Interviewer: What stands out at this site?

Designer: A leucine on one of the target's helices, where the starting nanobody gathers a tyrosine, a glutamine and a tryptophan. The target is a DUF1902 domain-containing protein from Euryarchaeota. Every structure and outcome here is computed, with no experiment behind it.

Interviewer: The target sequence is: MEVNVMLVRFNIFYYDEGWTARATDHGIITQGETIGELLDNIIEATELNFEDQIGQGEQITVTVTTEPVPDFILELDQADAEPLTQQFECQFKVDRNVKATSC

The starting nanobody, numbered sequentially, is: EVQLQASGGGLVQAGGSLRLSCAASRSSSYILSMGWYRQAPGKQRELVASIIGSRITKYPDSVKGRFAISRDNAENTVYLQMNSLKPEDTAVYYCNTVLLTGQQFWGQGTQVTVSS

Backbone model:
């Protein structure tokens, strides 16, 4: 049996007192008040979304990258919140034994 | 394609309450945000309430403390509870969704009329 490597890309943005993470290719969204909480929730959402694959020994590589607040949110809401300009990048693996490796 | 069906509008006296609902035809796992907007005759459409994901809500000052948005993920339904209604709240209320891809969909609108 071959071990498959799957890549899940989360883009994150800060808007109106919170972080939102989305993995559009997989229909995953999660949120957190802090980066730490957000990362914990990303791991949990990945485990839930790929529970069968992880249970079969597959390893999920997760990337987390900041994006600007999507224009459609700013334009529709006419938002007052100032978007964060600080960039964040992180990559880690989720499997049966190891949930995160480095950020 | 997402179809949105809004309901719950009507005529109410000032100080009264109404609850709007809007059902989406698609699973909530693909919906980034839901919201309510309103448009009175001769005015631009304005945000009334939005919810991003399940936790992040936003309201303009004109309705803050009187209106509350909530979302029922099991049925892909968003609600707007409107309390302490004023004649200036009279408008057509539209629900809106934004998918994870950024694609937007709008409901047909429901009339809310607040009499003095």
């Amino acid at each position: 049996m071959e071990v498959n490597v799957m890549l899940v890309r989360f883009n994150i943005f800060y808007y109106d007192e919170g972080w939102t993470a989305r993995a559009t290719d997989h229909g995953i969204i999660t949120q957190g008040e802090t980066i730490g909480e957000l990362l914990d929730n990303i791991i949990e959402a990945t485990e839930l979304n790929f529970e069968d694959q992880i249970g079969q020994g597959e390893q999920i590589t997760v990337t987390v990258t900041t994006e600007p607040v999507p224009d459609f949110i700013l334009e529709l809401d006419q938002a007052d919140a100032e978007p964060l300009t600080q960039q964040f990048e992180c990559q880690f693996k989720v499997d049966r034994n190891v949930k995160a490796t480095s950020c | 394609e997402v179809q949105l069906q809004a309901s719950g509008g009507g005529l109410v006296q000032a100080g009264g309450s109404l609850r709007l609902s809007c059902a989406a035809s698609r699973s909530s796992s693909y919906i980034l945000s839901m919201g309510w907007y309103r448009q009175a005759p001769g005015k631009q459409r304005e945000l009334v309430a939005s919810i991003i994901g399940s936790r992040i809500t936003k309201y303009p000052d004109s309705v803050k403390g009187r209106f509350a948005i909530s979302r029922d993920n099991a049925e892909n339904t968003v609600y707007l509870q409107m309390n302490s209604l004023k004649p200036e709240d009279t408008a057509v209320y539209y629900c809106n969704t934004v998918l994870l891809t950024g694609q937007q969909f709008w409901g047909q609108g429901t009339q809310v009329t607040v009499s003095s």

How does the first trial, S29->P in CDR1, fare?

Designer: It ranks worse than the parent, the best design so far. The binder's S29 only grazes target G27, and the proline variant has no reliable pose. Proline may restrict the loop's shape.

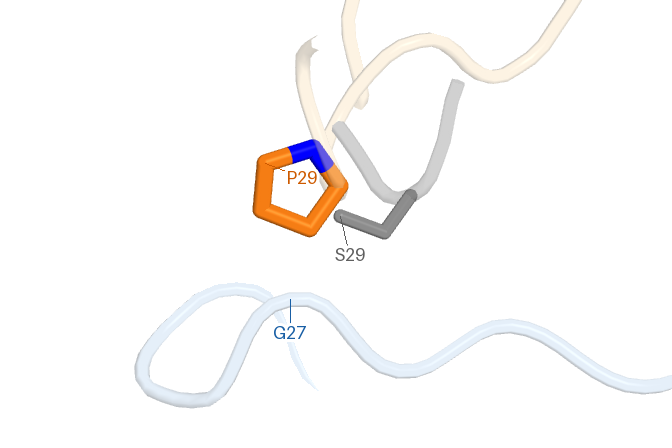
S29->P near target G27, overlaid on the parent's pose, with the old side chain gray, the new one orange and the target blue. Here and below, any dashes link polar atoms that lie close in one sampled model; the discussion ignores those that don't recur across predictions.

Interviewer: And G102->A in CDR3?

Designer: Computed binding goes down. The glycine lightly brushes target F72, and with alanine the placement is uncertain. Perhaps the loop needs glycine's flexibility.

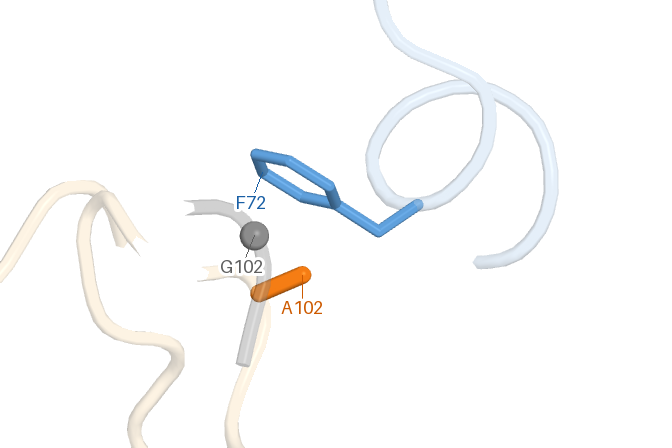
G102->A beside target F72.

Interviewer: What about Y30->F + V98->I + T101->S?

Designer: That is a poorer predicted binder, without a dependable pose. In the parent, Y30 rests on target G27, V98 on F72, and T101 skims T24. The replacements are all conservative, and none can be singled out.

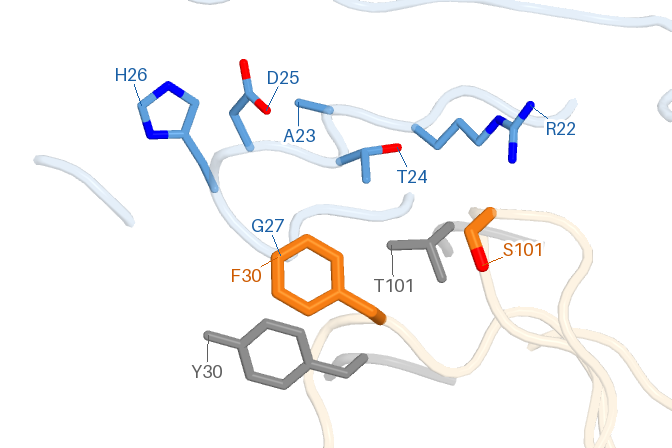
Y30->F and T101->S near target R22 through G27, overlaid on the parent's pose.

Interviewer: What does K58->V do in CDR2?

Designer: It is predicted to be harmless, ranking about level with the parent, which stays. The lysine lies against target Y15, while valine finds no lasting contact. The nanobody also docks differently, so this says little about valine in the original pose.

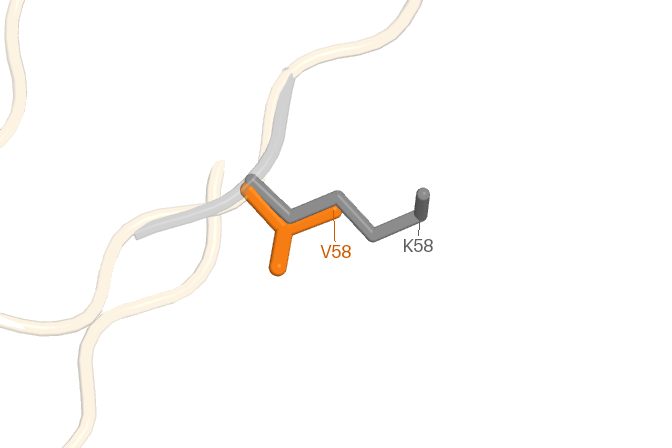
K58->V, with the parent overlaid on the variant's pose.

Interviewer: How about V98->P in CDR3?

Designer: It ranks worse. Valine offers a hydrophobic surface to target F72, and with proline no clear pose emerges. Losing a backbone NH could unsettle the loop.

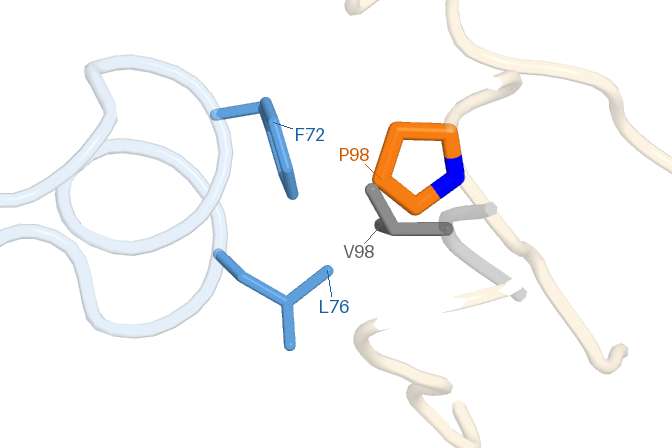
V98->P near target F72 and L76.

Interviewer: And V98->R?

Designer: Arginine is expected to reduce affinity, and its placement is unresolved. A long, charged side chain plausibly suits the hydrophobic surface at target F72 poorly.

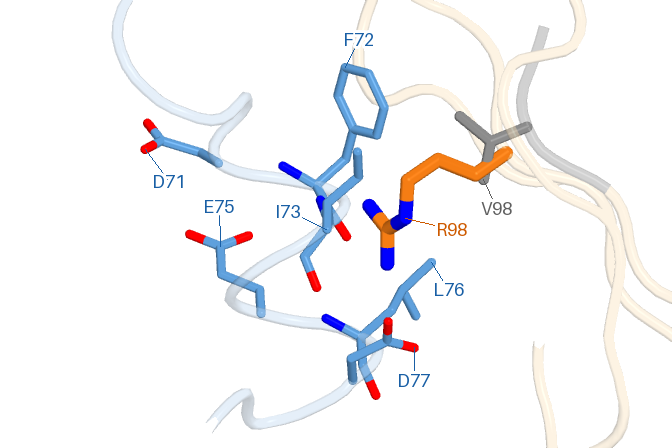
V98->R near target F72, I73 and L76, overlaid on the parent's pose.

Interviewer: What about V98->R + L100->I?

Designer: Computed binding is about unchanged, so the parent stays. Its L100 lies against target T24, G27 and I29, with backbone hydrogen bonds to R22 and T24. The variant sits differently: I100 meets target W19, I35 and F88, and R98 hydrogen-bonds to the backbone of C103. It doesn't show that arginine fits beside F72.

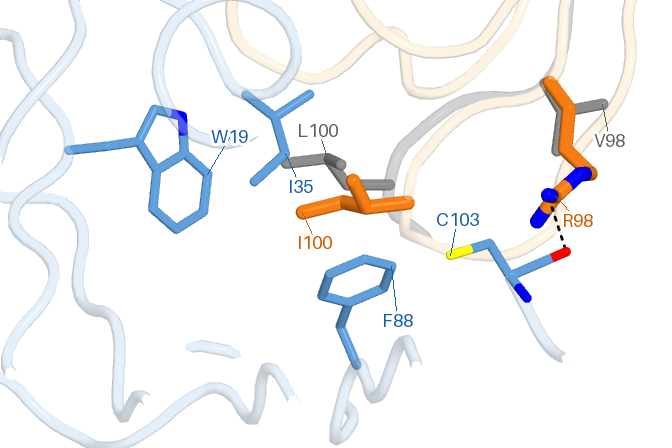
V98->R + L100->I with target W19, I35, F88 and C103, the parent overlaid on the variant's pose.

Interviewer: What happens with N96->Q, at the base of CDR3?

Designer: The replacement is predicted to be harmful. Asparagine hardly reaches target L76, and glutamine yields no trustworthy pose. A longer amide may simply be a poor partner for leucine.

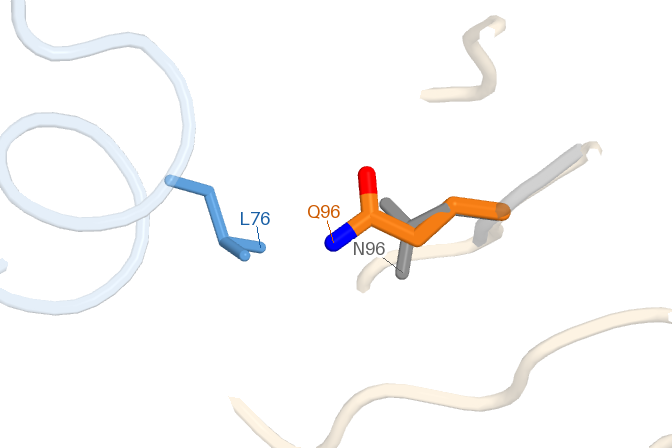
N96->Q beside target L76, overlaid on the parent's pose.

Interviewer: And L32->P + S50->T?

Designer: Computed binding goes down. L32 in CDR1 nestles against target I29 and F72, and S50 in CDR2 hydrogen-bonds to D77. The variant's pose is uncertain, and either replacement could be responsible.

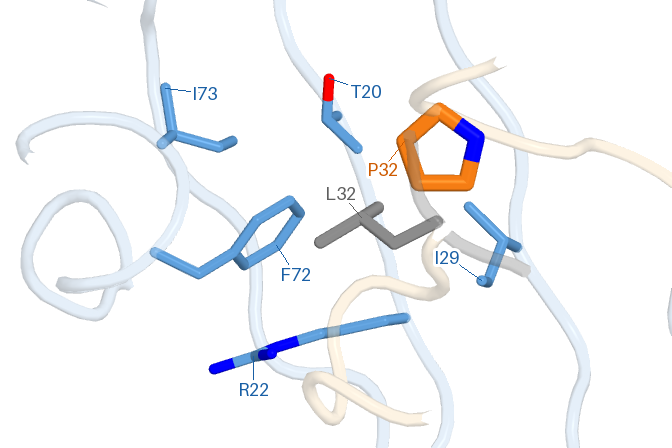
L32->P near target I29, F72 and I73.

Interviewer: How does L32->D + I52->Y + K58->P do?

Designer: It ranks worse, with no convincing pose. It puts a charge where L32 meets target I29 and F72, a bulky ring where I52 meets Y15 and I73, and proline where K58 meets Y15. Any of these might disturb the packing.

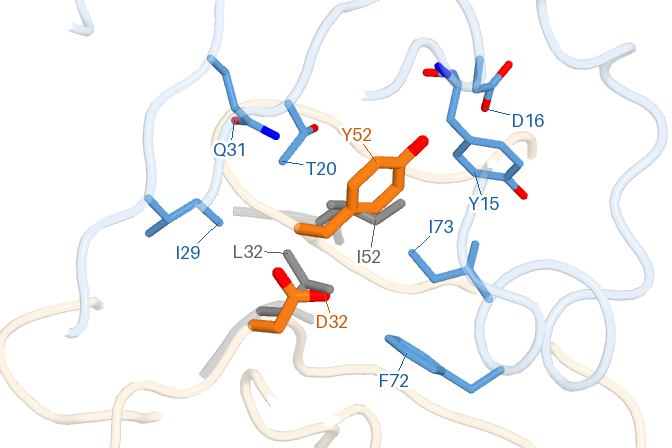
I52->Y and L32->D near target Y15, I29, Q31, F72 and I73, overlaid on the parent's pose.

Interviewer: What about N96->F + L100->E?

Designer: This is a better predicted binder and becomes the parent. F96 presses against target L76, which asparagine scarcely touched. E100 keeps the backbone hydrogen bond to R22 and contact with T24 and G27, but loses the bond to T24 and contact with I29. Binder L32 also reaches target I73, and framework Y37 and L47 engage Q78. Covering L76 is an appealing explanation, though neither replacement appears alone.

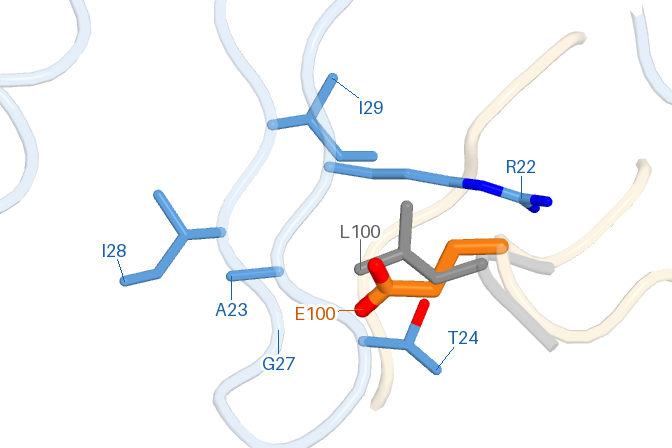
L100->E near target R22, T24, G27 and I29.

Interviewer: And G53->A in CDR2?

Designer: It ranks far worse, and the pose becomes unreliable. G53 makes only glancing contact with target Q31, but its neighbors I52, S54 and R55 hydrogen-bond to that residue. The turn may need glycine to position them.

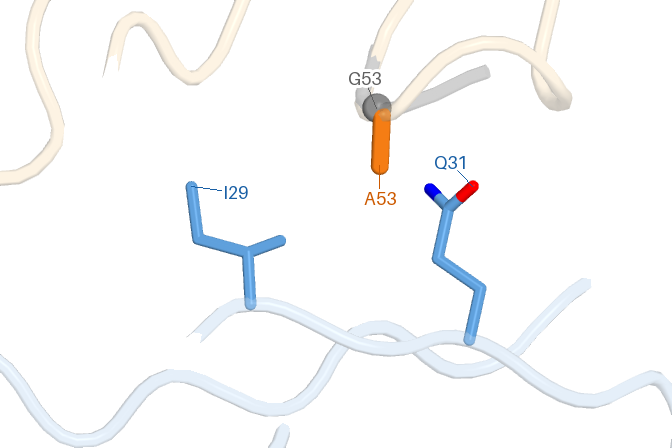
G53->A near target I29 and Q31, overlaid on the parent's pose.

Interviewer: What about I56->L + V98->E + L99->I?

Designer: Computed binding goes down sharply. In the parent, I56 lies on target D16, G18 and Q31, V98 sits against F72 and L76, and L99 grazes F72. Glutamate beside those hydrophobic residues is suspect, but with combined replacements and no firm pose, that is a guess.

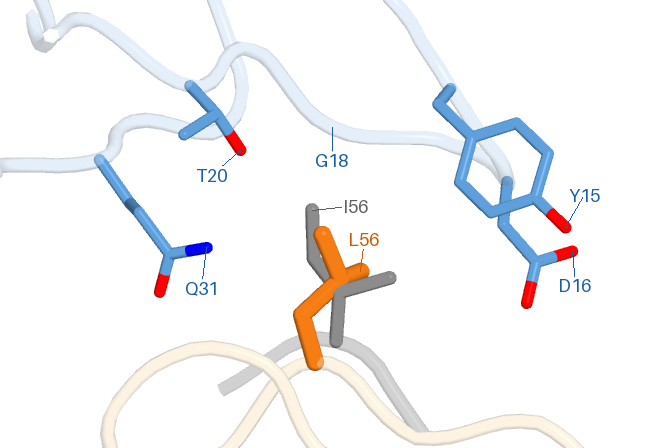
I56->L near target Y15, D16, G18 and Q31, overlaid on the parent's pose.

Interviewer: How does E100->N fare?

Designer: It is expected to enhance affinity greatly, and it is carried forward. Asparagine gives up glutamate's contact with target T24 and G27 but keeps the backbone bond to R22. It also lies against R22 and adds hydrogen bonds to it and to the backbone of A23. Elsewhere, binder Y30 meets target H26, and K58 forms a salt bridge with D16. The shorter side chain seems to fit this strand more closely.

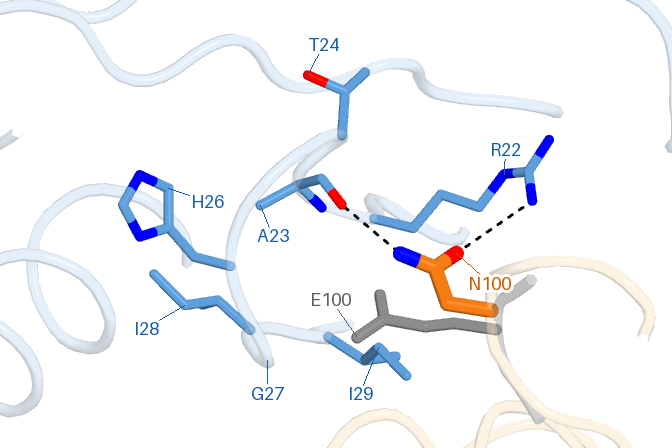
E100->N near target R22, A23, T24 and G27.

Interviewer: And S50->K + I56->R?

Designer: That is a much poorer predicted binder. K50 turns serine's hydrogen bond with target D77 into a salt bridge. R56 leaves D16, stays on G18, and hydrogen-bonds to T20 and the backbone of W19. However, binder R55 loses its packing and its own backbone's bond with target Q31, and V98 loses L76. The new polar contacts may come at the expense of the surrounding fit.

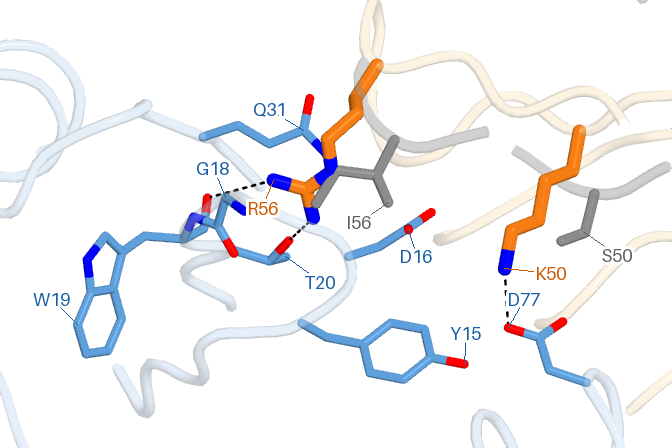
S50->K + I56->R near target G18, W19, T20, Q31 and D77.

Interviewer: What about S33->A + V98->A + N100->V?

Designer: It ranks better and replaces the parent. A33 in CDR1 just brushes target I73, as serine did. A98 keeps F72 but lets go of L76. V100 retains the packing and backbone bond with R22, trading asparagine's other hydrogen bonds for contact with T24 and I29. Framework Y37 gains a hydrogen bond to the backbone of target E75. Smaller side chains may seat the binder more snugly, but the credit can't be divided.

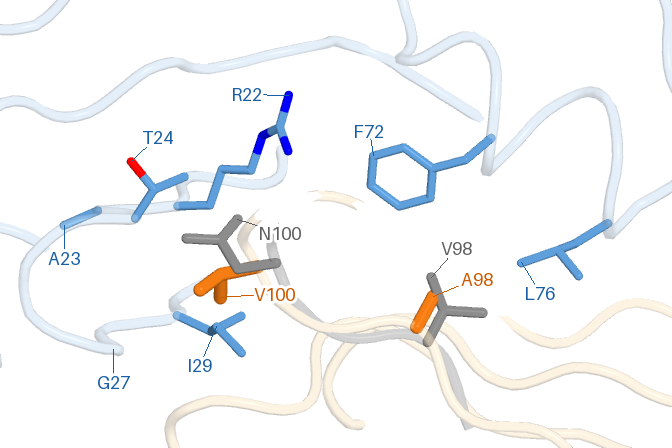
N100->V and V98->A near target R22, T24, I29, F72 and L76.

Interviewer: Which design is best overall?

Designer: That one, which ranks far better than the start and has a confidently predicted interface. Relative to the start it carries S33->A + N96->F + V98->A + L100->V.

Its sequence is: EVQLQASGGGLVQAGGSLRLSCAASRSSSYILAMGWYRQAPGKQRELVASIIGSRITKYPDSVKGRFAISRDNAENTVYLQMNSLKPEDTAVYYCFTALVTGQQFWGQGTQVTVSS

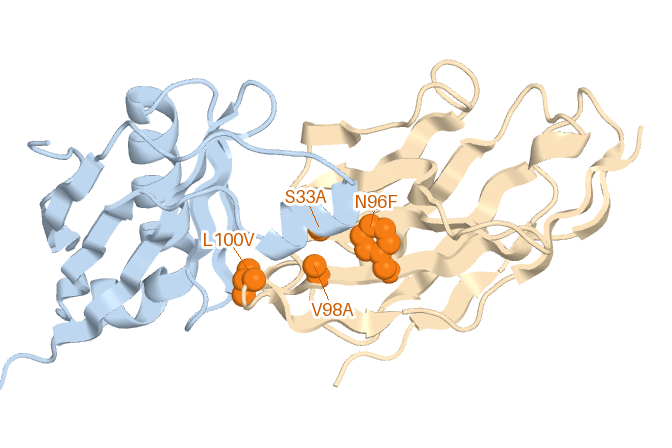
The final complex, with the target pale blue, the binder pale orange and side chains differing from the start as orange spheres.

Interviewer: So what does this target want from a binder?

Designer: The predictions favor covering its hydrophobic helical face. Binder F96, Q104 and W106 surround target L76, Y37 bonds to the backbone there, and L32, I52 and a small nonpolar residue at 98 cover F72 and I73.

Along the target's strands, they favor a compact, uncharged residue at binder position 100, asparagine or valine, with its backbone bonded to R22. CDR2 holds target Q31 through hydrogen bonds, while binder R55 pairs with E37 and S50 with D77.

They disfavor replacing binder G53 or G102, proline at 29 or 98, glutamine at 96, and charge facing target F72. Lengthening binder positions 50 and 56 together into basic residues also ranks poorly, despite the new salt bridge.